How does an antibody hold a surface where lysines, an arginine and acidic side chains lie right beside hydrophobic ones? Every charge it covers gives up water and needs compensation, while every nonpolar patch needs a partner of suitable shape. That is the problem posed by this site, a spread of helix, strand and loop on a helix-turn-helix transcriptional regulator from an Acidobacteriota bacterium.

The target: MKHIQDYYAALLGEFEQVVLLSLLRLGNGTFGAAIRRDIQERIGRELPVSVVYVTLTRMEKKGFVKSYVGEPTKKRGGRRRRHYLIDTPGEHALGRSYRALRRMSEGLEDRLALL

The starting antibody Fv: VH: DVQLQESGPSLVKPSQTLSLTCSVTGDSITNGVWSWIRKFPGNRLEYMGYVLDDGSAGYNPSLKSRISITRDTSKNQYYLDLNSVTTEDTATYYCANSKLEYWGQGTLVTVSA VL: DIVLTQSPATLSVTPGNSVSLSCRASQSVGPALHWYQQKSHESPRLLIKFANQLESGIPSRFSGSGSGTDFTLSINSVETEDFGMYFCQQDLKFPKTFGGGTKLEIK

Backbone model:
């Protein structure tokens, strides 16, 4: 018998979805600052740097995201960056959350567009 | 530390369902994504699929009509069912975390009449 | 599926000598290529992740290089405990796929 908490634990948090969408948009090998910039531009508000990195770290532990340290570049004075990729389980989880919201929004599209 | 251990029968007859259990200690299976992998005679490794924290699963297309991966959060276990087995399914079966960092010891399953 | 081709299939080496193992991908996997060691009767052991990042606890005589389609695992001054199977694994596209392995054996 499934516990009610199991049903609710199946949904990605709102910000987790936003970060995964940014990963999909920016492509494999992007980095935290680029993700933060993308989200700020599209949502229209400032985000603490720590929120993006905490969320990425949490999702990496869950198996939704993976990361690696890239090679130094001349433009960054030899500093290495951590690059992020969405993993297939992360795509799977994102798709389920997106479709759930889309199904709940069926028939409301015109009303939602006016809000 | 996270530990995984496979259990189940070592001999399965053709056409039957191969069923294995992975017991996880040191972490909750609701905290991530969990995988099954197998290694055939001759050292060919095949990634079989995964189960998410919500119990949904993703499968290798090569197995899609025969495989089911499920879990029981109250027992901290997840399961492999492979239907309609043949001798070509003889392999050592491993459970592992999503990053394939922690592996069980493996269990040899022989499919034979 | 992304096919990984490892060469040579078998590599004989005298302890103390250095070796390189090759892995080629049928299409680019960027840096998403990992290396495993598997000794007889053991589970695979992660050695190198993302082409060149040494896993914690792995001796520094192991190193990895490459990107895209061509990858190399190098073992500097092979020790007797290094004999066994070595697999590469791509982690860019589902399903995850493995190479056929290189057996490292004593000459």

Antibody residues carry H: for the heavy chain or L: for the light, and target residues have no prefix; numbering runs sequentially along each chain. All structures and outcomes here come from computation, not from an assay. Each candidate is built on the working design, the best so far, and compared with it.

L:A32 has no steady contact with the target. Is the L:A32P variant likely to gain or lose affinity?

Result: Likely neither. The proline only grazes L85, while the packing of H:K99 on E60 and L:Q53 on Y68 lapses. The position seems peripheral, and alanine stays.

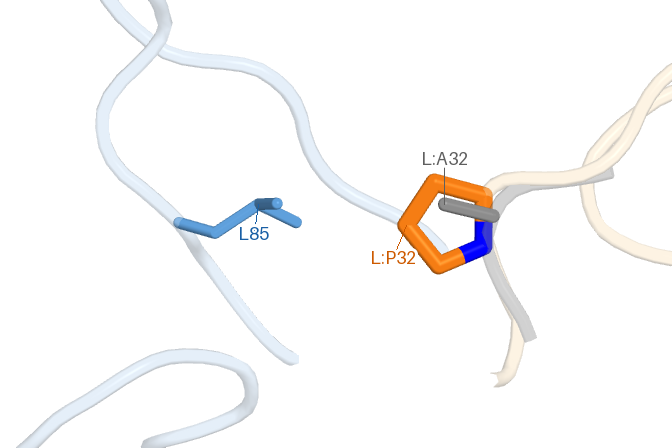
L:A32P beside L85, with the old side chain gray, the new one orange and target residues blue. Here and below, any dashes link polar atoms that lie close in one sampled model; the text counts only contacts that most of the models share.

H:N31 brushes K61 and K62. Does H:N31S hurt predicted binding?

Result: No, it is essentially unchanged. Serine brushes the same lysines, so probably little is at stake here. The change is not kept.

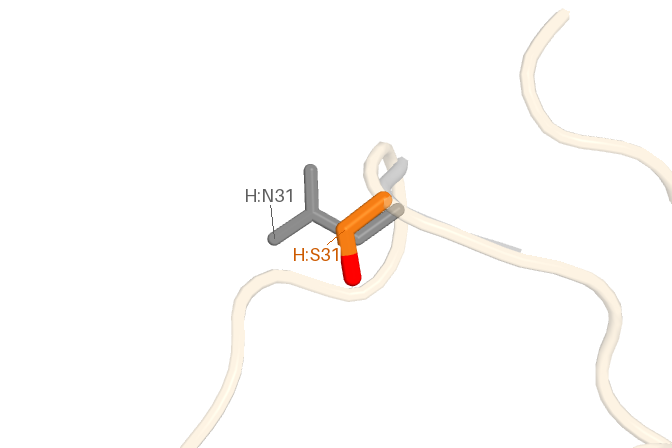
H:N31S, with no target residue near enough to draw.

H:Y50 packs against T88 and P89 and hydrogen-bonds to H92. How should H:Y50R rank against the working design?

Result: Far below it in predicted binding. No reliable pose emerges, so the new contacts are unknown. A flexible, charged chain is presumably a poor substitute for a flat ring on this patch.

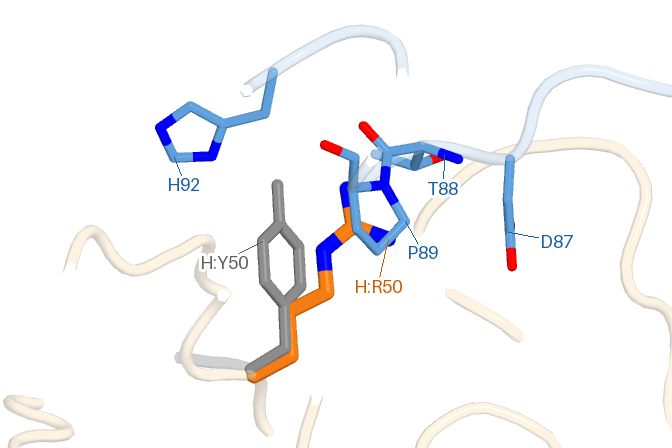
H:Y50R laid onto the earlier design's pose, with D87, T88, P89 and H92.

L:D91 meets K66 through packing, a salt bridge and a backbone hydrogen bond, but lies near the like charge of D87. What does L:D91Y do to the bound state?

Result: The modelled bound state is greatly destabilised, and the antibody cannot be placed with confidence. Tyrosine may simply be too bulky for this spot.

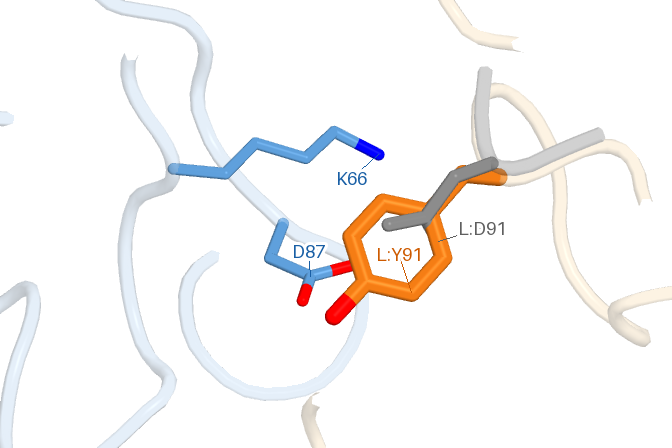
L:D91Y with K66 and D87.

H:S98 scarcely reaches G63, and L:D91 still sits between K66 and D87. Is predicted binding better after H:S98Y with L:D91N, or not?

Result: Better, yes, and both changes enter the working design. H:Y98 packs on D87 and P89 and hydrogen-bonds to D87. L:N91 gives up the salt bridge, keeps the backbone bond to K66 and also bonds to D87. Added packing or relief of charge repulsion could explain the gain; this pair alone cannot separate them.

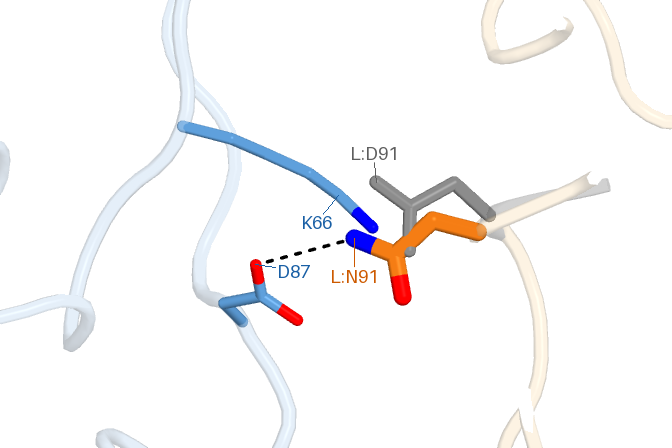
L:D91N with K66 and D87.

H:N31 lies lightly against K61 and K62, while H:L52 packs on P89, H92 and A93. Is a variant with H:N31D and H:L52E likely to gain or lose affinity?

Result: Likely to lose it. H:D31 remains marginal. H:E52 forms a salt bridge with R96 but no longer packs on H92 or A93, and H:D53 loses its own bridge to R96. Trading hydrophobic contact for a contested charge pair is the probable cost, though neither change is isolated.

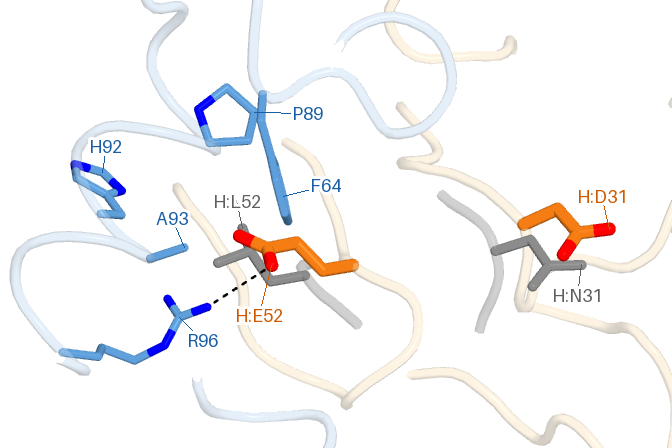
H:L52E and H:N31D, with F64, P89, H92, A93 and R96.

H:D53 makes salt bridges with K62 and R96. Does H:D53M hurt predicted binding?

Result: No, it helps, and methionine is carried forward. It packs on F64, and H:S56 now rests against R96. Exposed salt bridges often yield little once the loss of water is paid for, so covering an aromatic ring is plausibly the better bargain.

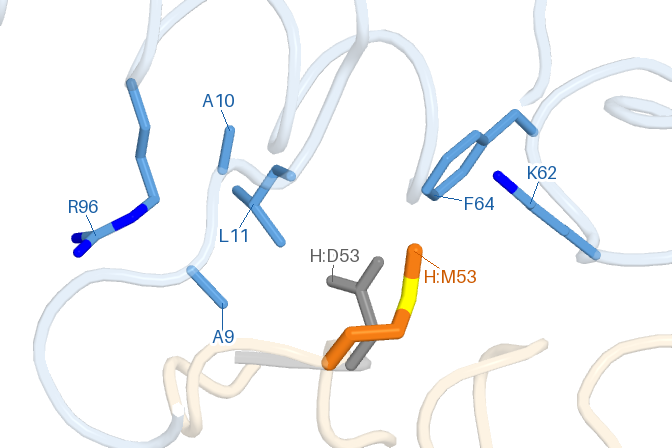
H:D53M among A9, A10, L11, K62, F64 and R96.

H:G32 makes only faint contact with K62. Where should H:G32Q rank?

Result: Above the working design in predicted binding, so it takes over. Glutamine packs on K62, and H:M53 now does too. The long hydrocarbon stem of a lysine is a packing surface in its own right, which a glycine probably leaves underused.

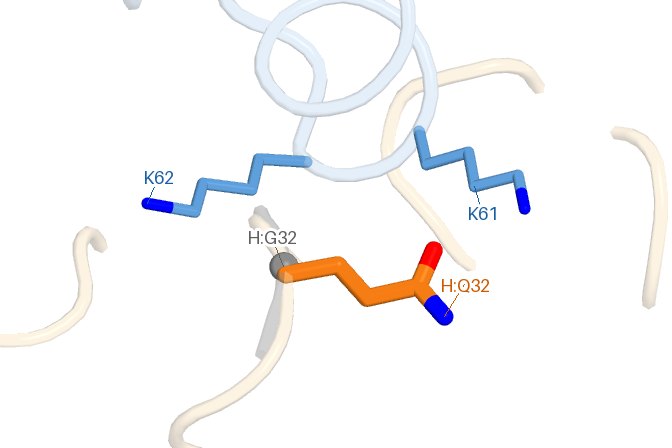
H:G32Q with K61 and K62.

H:L52 now nestles against L11, P89, H92 and A93, while L:A32 has no steady partner. How do H:L52M and L:A32P together affect the bound state?

Result: The computed bound state is about as stable as before, and neither is adopted. Methionine reaches the same residues as leucine, and proline just skims K66. One flexible or branched hydrophobe seems to serve as well as the other.

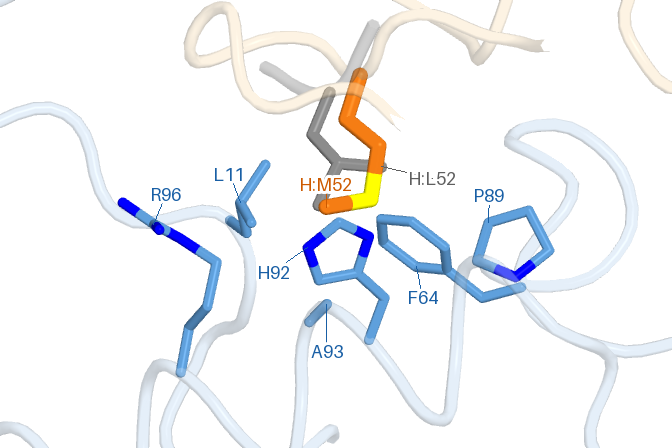
H:L52M among L11, F64, P89, H92, A93 and R96.

H:Y50 covers T88, P89 and H92, with a hydrogen bond to the last, and L:F94 leans on T88. Is predicted binding better after H:Y50H with L:F94L?

Result: No, it is far worse. Histidine hardly reaches P89, while L:L94 packs on T88 and P89 and makes a backbone hydrogen bond with T88. The pose shifts, pulling H:Q32 and H:V33 off K62. Given the arginine result, losing the tyrosine is the likelier cause, but the leucine may contribute.

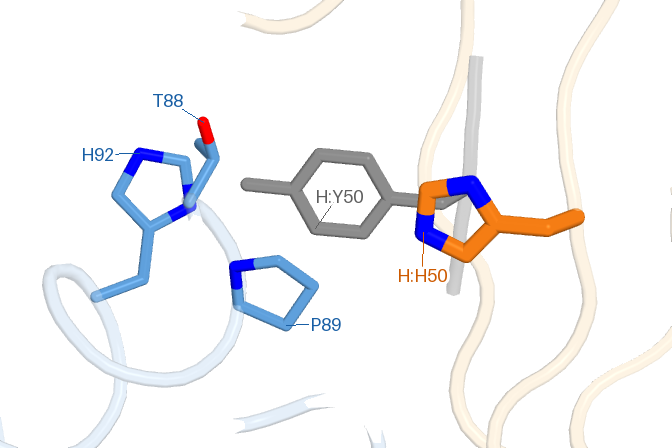
H:Y50H with T88, P89 and H92.

Return to H:L52, against L11, P89, H92 and A93. Is H:L52M alone likely to gain or lose affinity?

Result: Likely neither; affinity probably holds. Methionine again keeps those partners, although H:Y50 stops packing on H92. Similar size and hydrophobicity appear sufficient, and leucine stays.

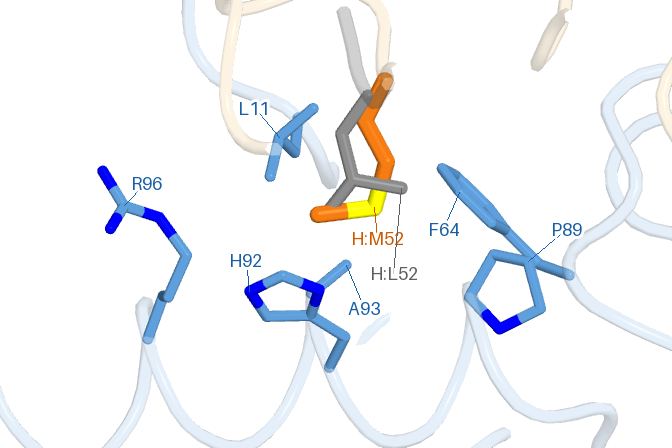
H:L52M alone, with L11, F64, P89, H92, A93 and R96.

H:N31 now grazes only K62. Does H:N31S hurt predicted binding in this setting?

Result: No, it is much the same. Serine grazes K62 too, again suggesting a position at the rim. Asparagine remains.

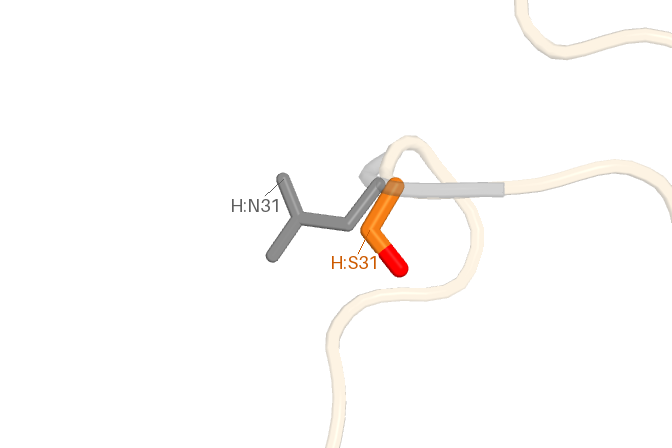
H:N31S, with no target residue within drawing range.

L:Q53 packs on Y68 and hydrogen-bonds to the backbone of V69. How should L:Q53E rank?

Result: Level with the working design in predicted binding, and it is not retained. Glutamate keeps the bond to V69 but loses the packing on Y68, which apparently contributes little.

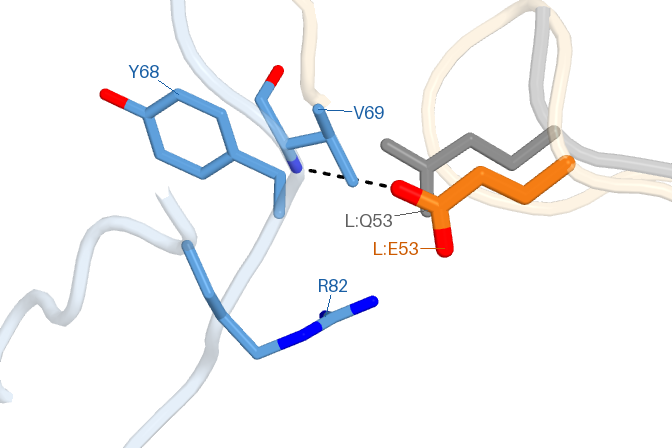
L:Q53E with Y68, V69 and R82.

L:N91 has a backbone hydrogen bond with K66 and a further bond to D87. What does the reversion L:N91D do to the bound state?

Result: Its modelled stability is essentially unaltered, so asparagine stays. The salt bridge to K66 and the repulsion from D87 both return and may cancel, and H:Y98 loses its hydrogen bond to D87. This suggests that the earlier paired gain owes most to H:S98Y, probably through packing.

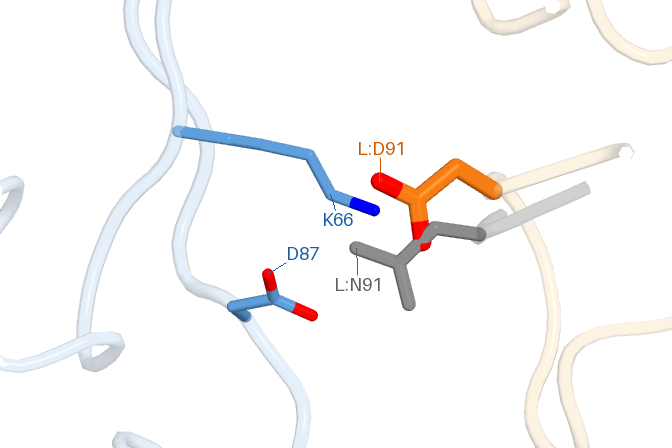
L:N91D with K66 and D87.

L:F50 lies along K66, S67 and Y68, and L:N91 bonds to K66 and D87. Is predicted binding better after L:F50Y with L:N91L?

Result: Not better; about unchanged, and the pair is set aside. L:Y50 packs on S67 and Y68, while L:L91 packs on K66 and preserves the backbone bond. With aspartate, asparagine and leucine all accommodated at L:91, but not tyrosine, size seems to matter more than polarity.

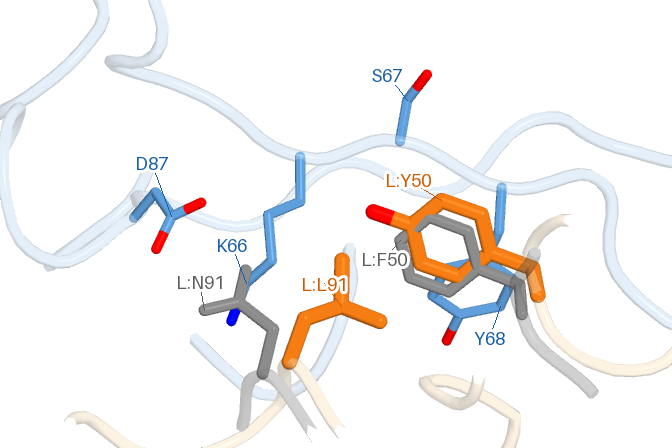
L:F50Y and L:N91L with K66, S67, Y68 and D87.

H:L52 sits against L11, P89, H92 and A93, and L:P31 against Y68. Is a variant with H:L52Q and L:P31Y likely to gain or lose affinity?

Result: Likely to lose a great deal. Glutamine hydrogen-bonds to R96 and the P89 backbone, but keeps only P89 as a packing partner. L:Y31 stays on Y68 and adds a bond to E71. The lost hydrophobic contact echoes the glutamate at H:52, though replacing a rigid proline could also be costly.

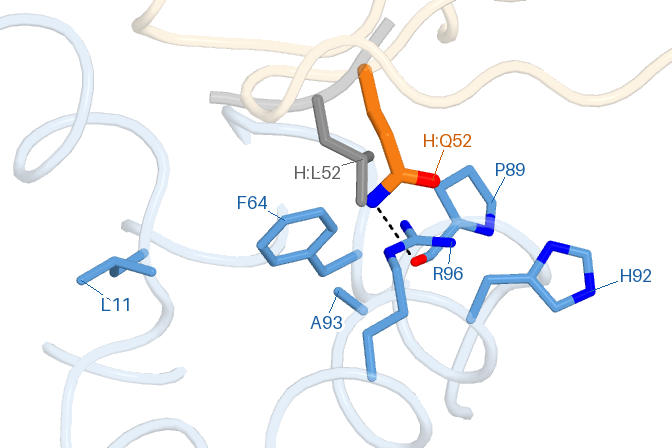
H:L52Q among L11, F64, P89, H92, A93 and R96.

H:M53 packs on K62 and F64. Does H:M53Y hurt predicted binding?

Result: Yes, it hurts, and methionine stays. Tyrosine packs on A9 and A10 instead. Its rigid ring probably cannot follow methionine into the space by K62 and F64.

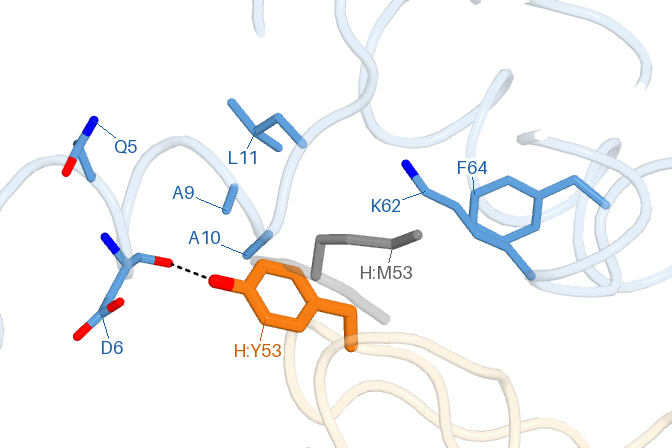
H:M53Y with Q5, D6, A9, A10, L11, K62 and F64.

The best design overall carries H:G32Q, H:D53M, H:S98Y and L:D91N. Its predicted binding is far better than that of the start, and its interface is modelled with confidence.

The final sequence: VH: DVQLQESGPSLVKPSQTLSLTCSVTGDSITNQVWSWIRKFPGNRLEYMGYVLMDGSAGYNPSLKSRISITRDTSKNQYYLDLNSVTTEDTATYYCANYKLEYWGQGTLVTVSA VL: DIVLTQSPATLSVTPGNSVSLSCRASQSVGPALHWYQQKSHESPRLLIKFANQLESGIPSRFSGSGSGTDFTLSINSVETEDFGMYFCQQNLKFPKTFGGGTKLEIK

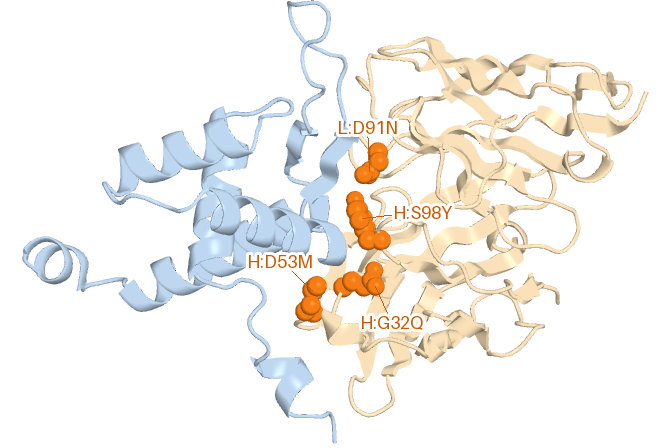
The whole final complex, with the target pale blue, the binder pale orange and side chains that differ from the start as orange spheres.

What does this target want? The predictions favor close packing around P89: tyrosine at H:50 over T88, P89 and H92, leucine or methionine at H:52 against L11, P89, H92 and A93, and tyrosine at H:98 on D87 and P89. Nearby they favor flexible, uncharged side chains, with methionine at H:53 on F64 and K62, and glutamine at H:32 along K62. The backbone bond from H:V33 to K62 and the salt bridge from H:D54 to R96 persist from start to finish, though neither is tested directly.

On the light chain, the models support a moderately sized residue at L:91 with its backbone bonded to K66, and accept either phenylalanine or tyrosine at L:50 along S67 and Y68. H:31, L:32 and L:53 tolerate modest changes without predicted benefit.

The predictions argue against replacing H:Y50, against tyrosine at L:91 or H:53 and, less certainly because the evidence comes from paired changes, against polar side chains at H:52. Despite all the charge on this site, they do not favor a new salt bridge or hydrogen bond bought at the expense of hydrophobic packing.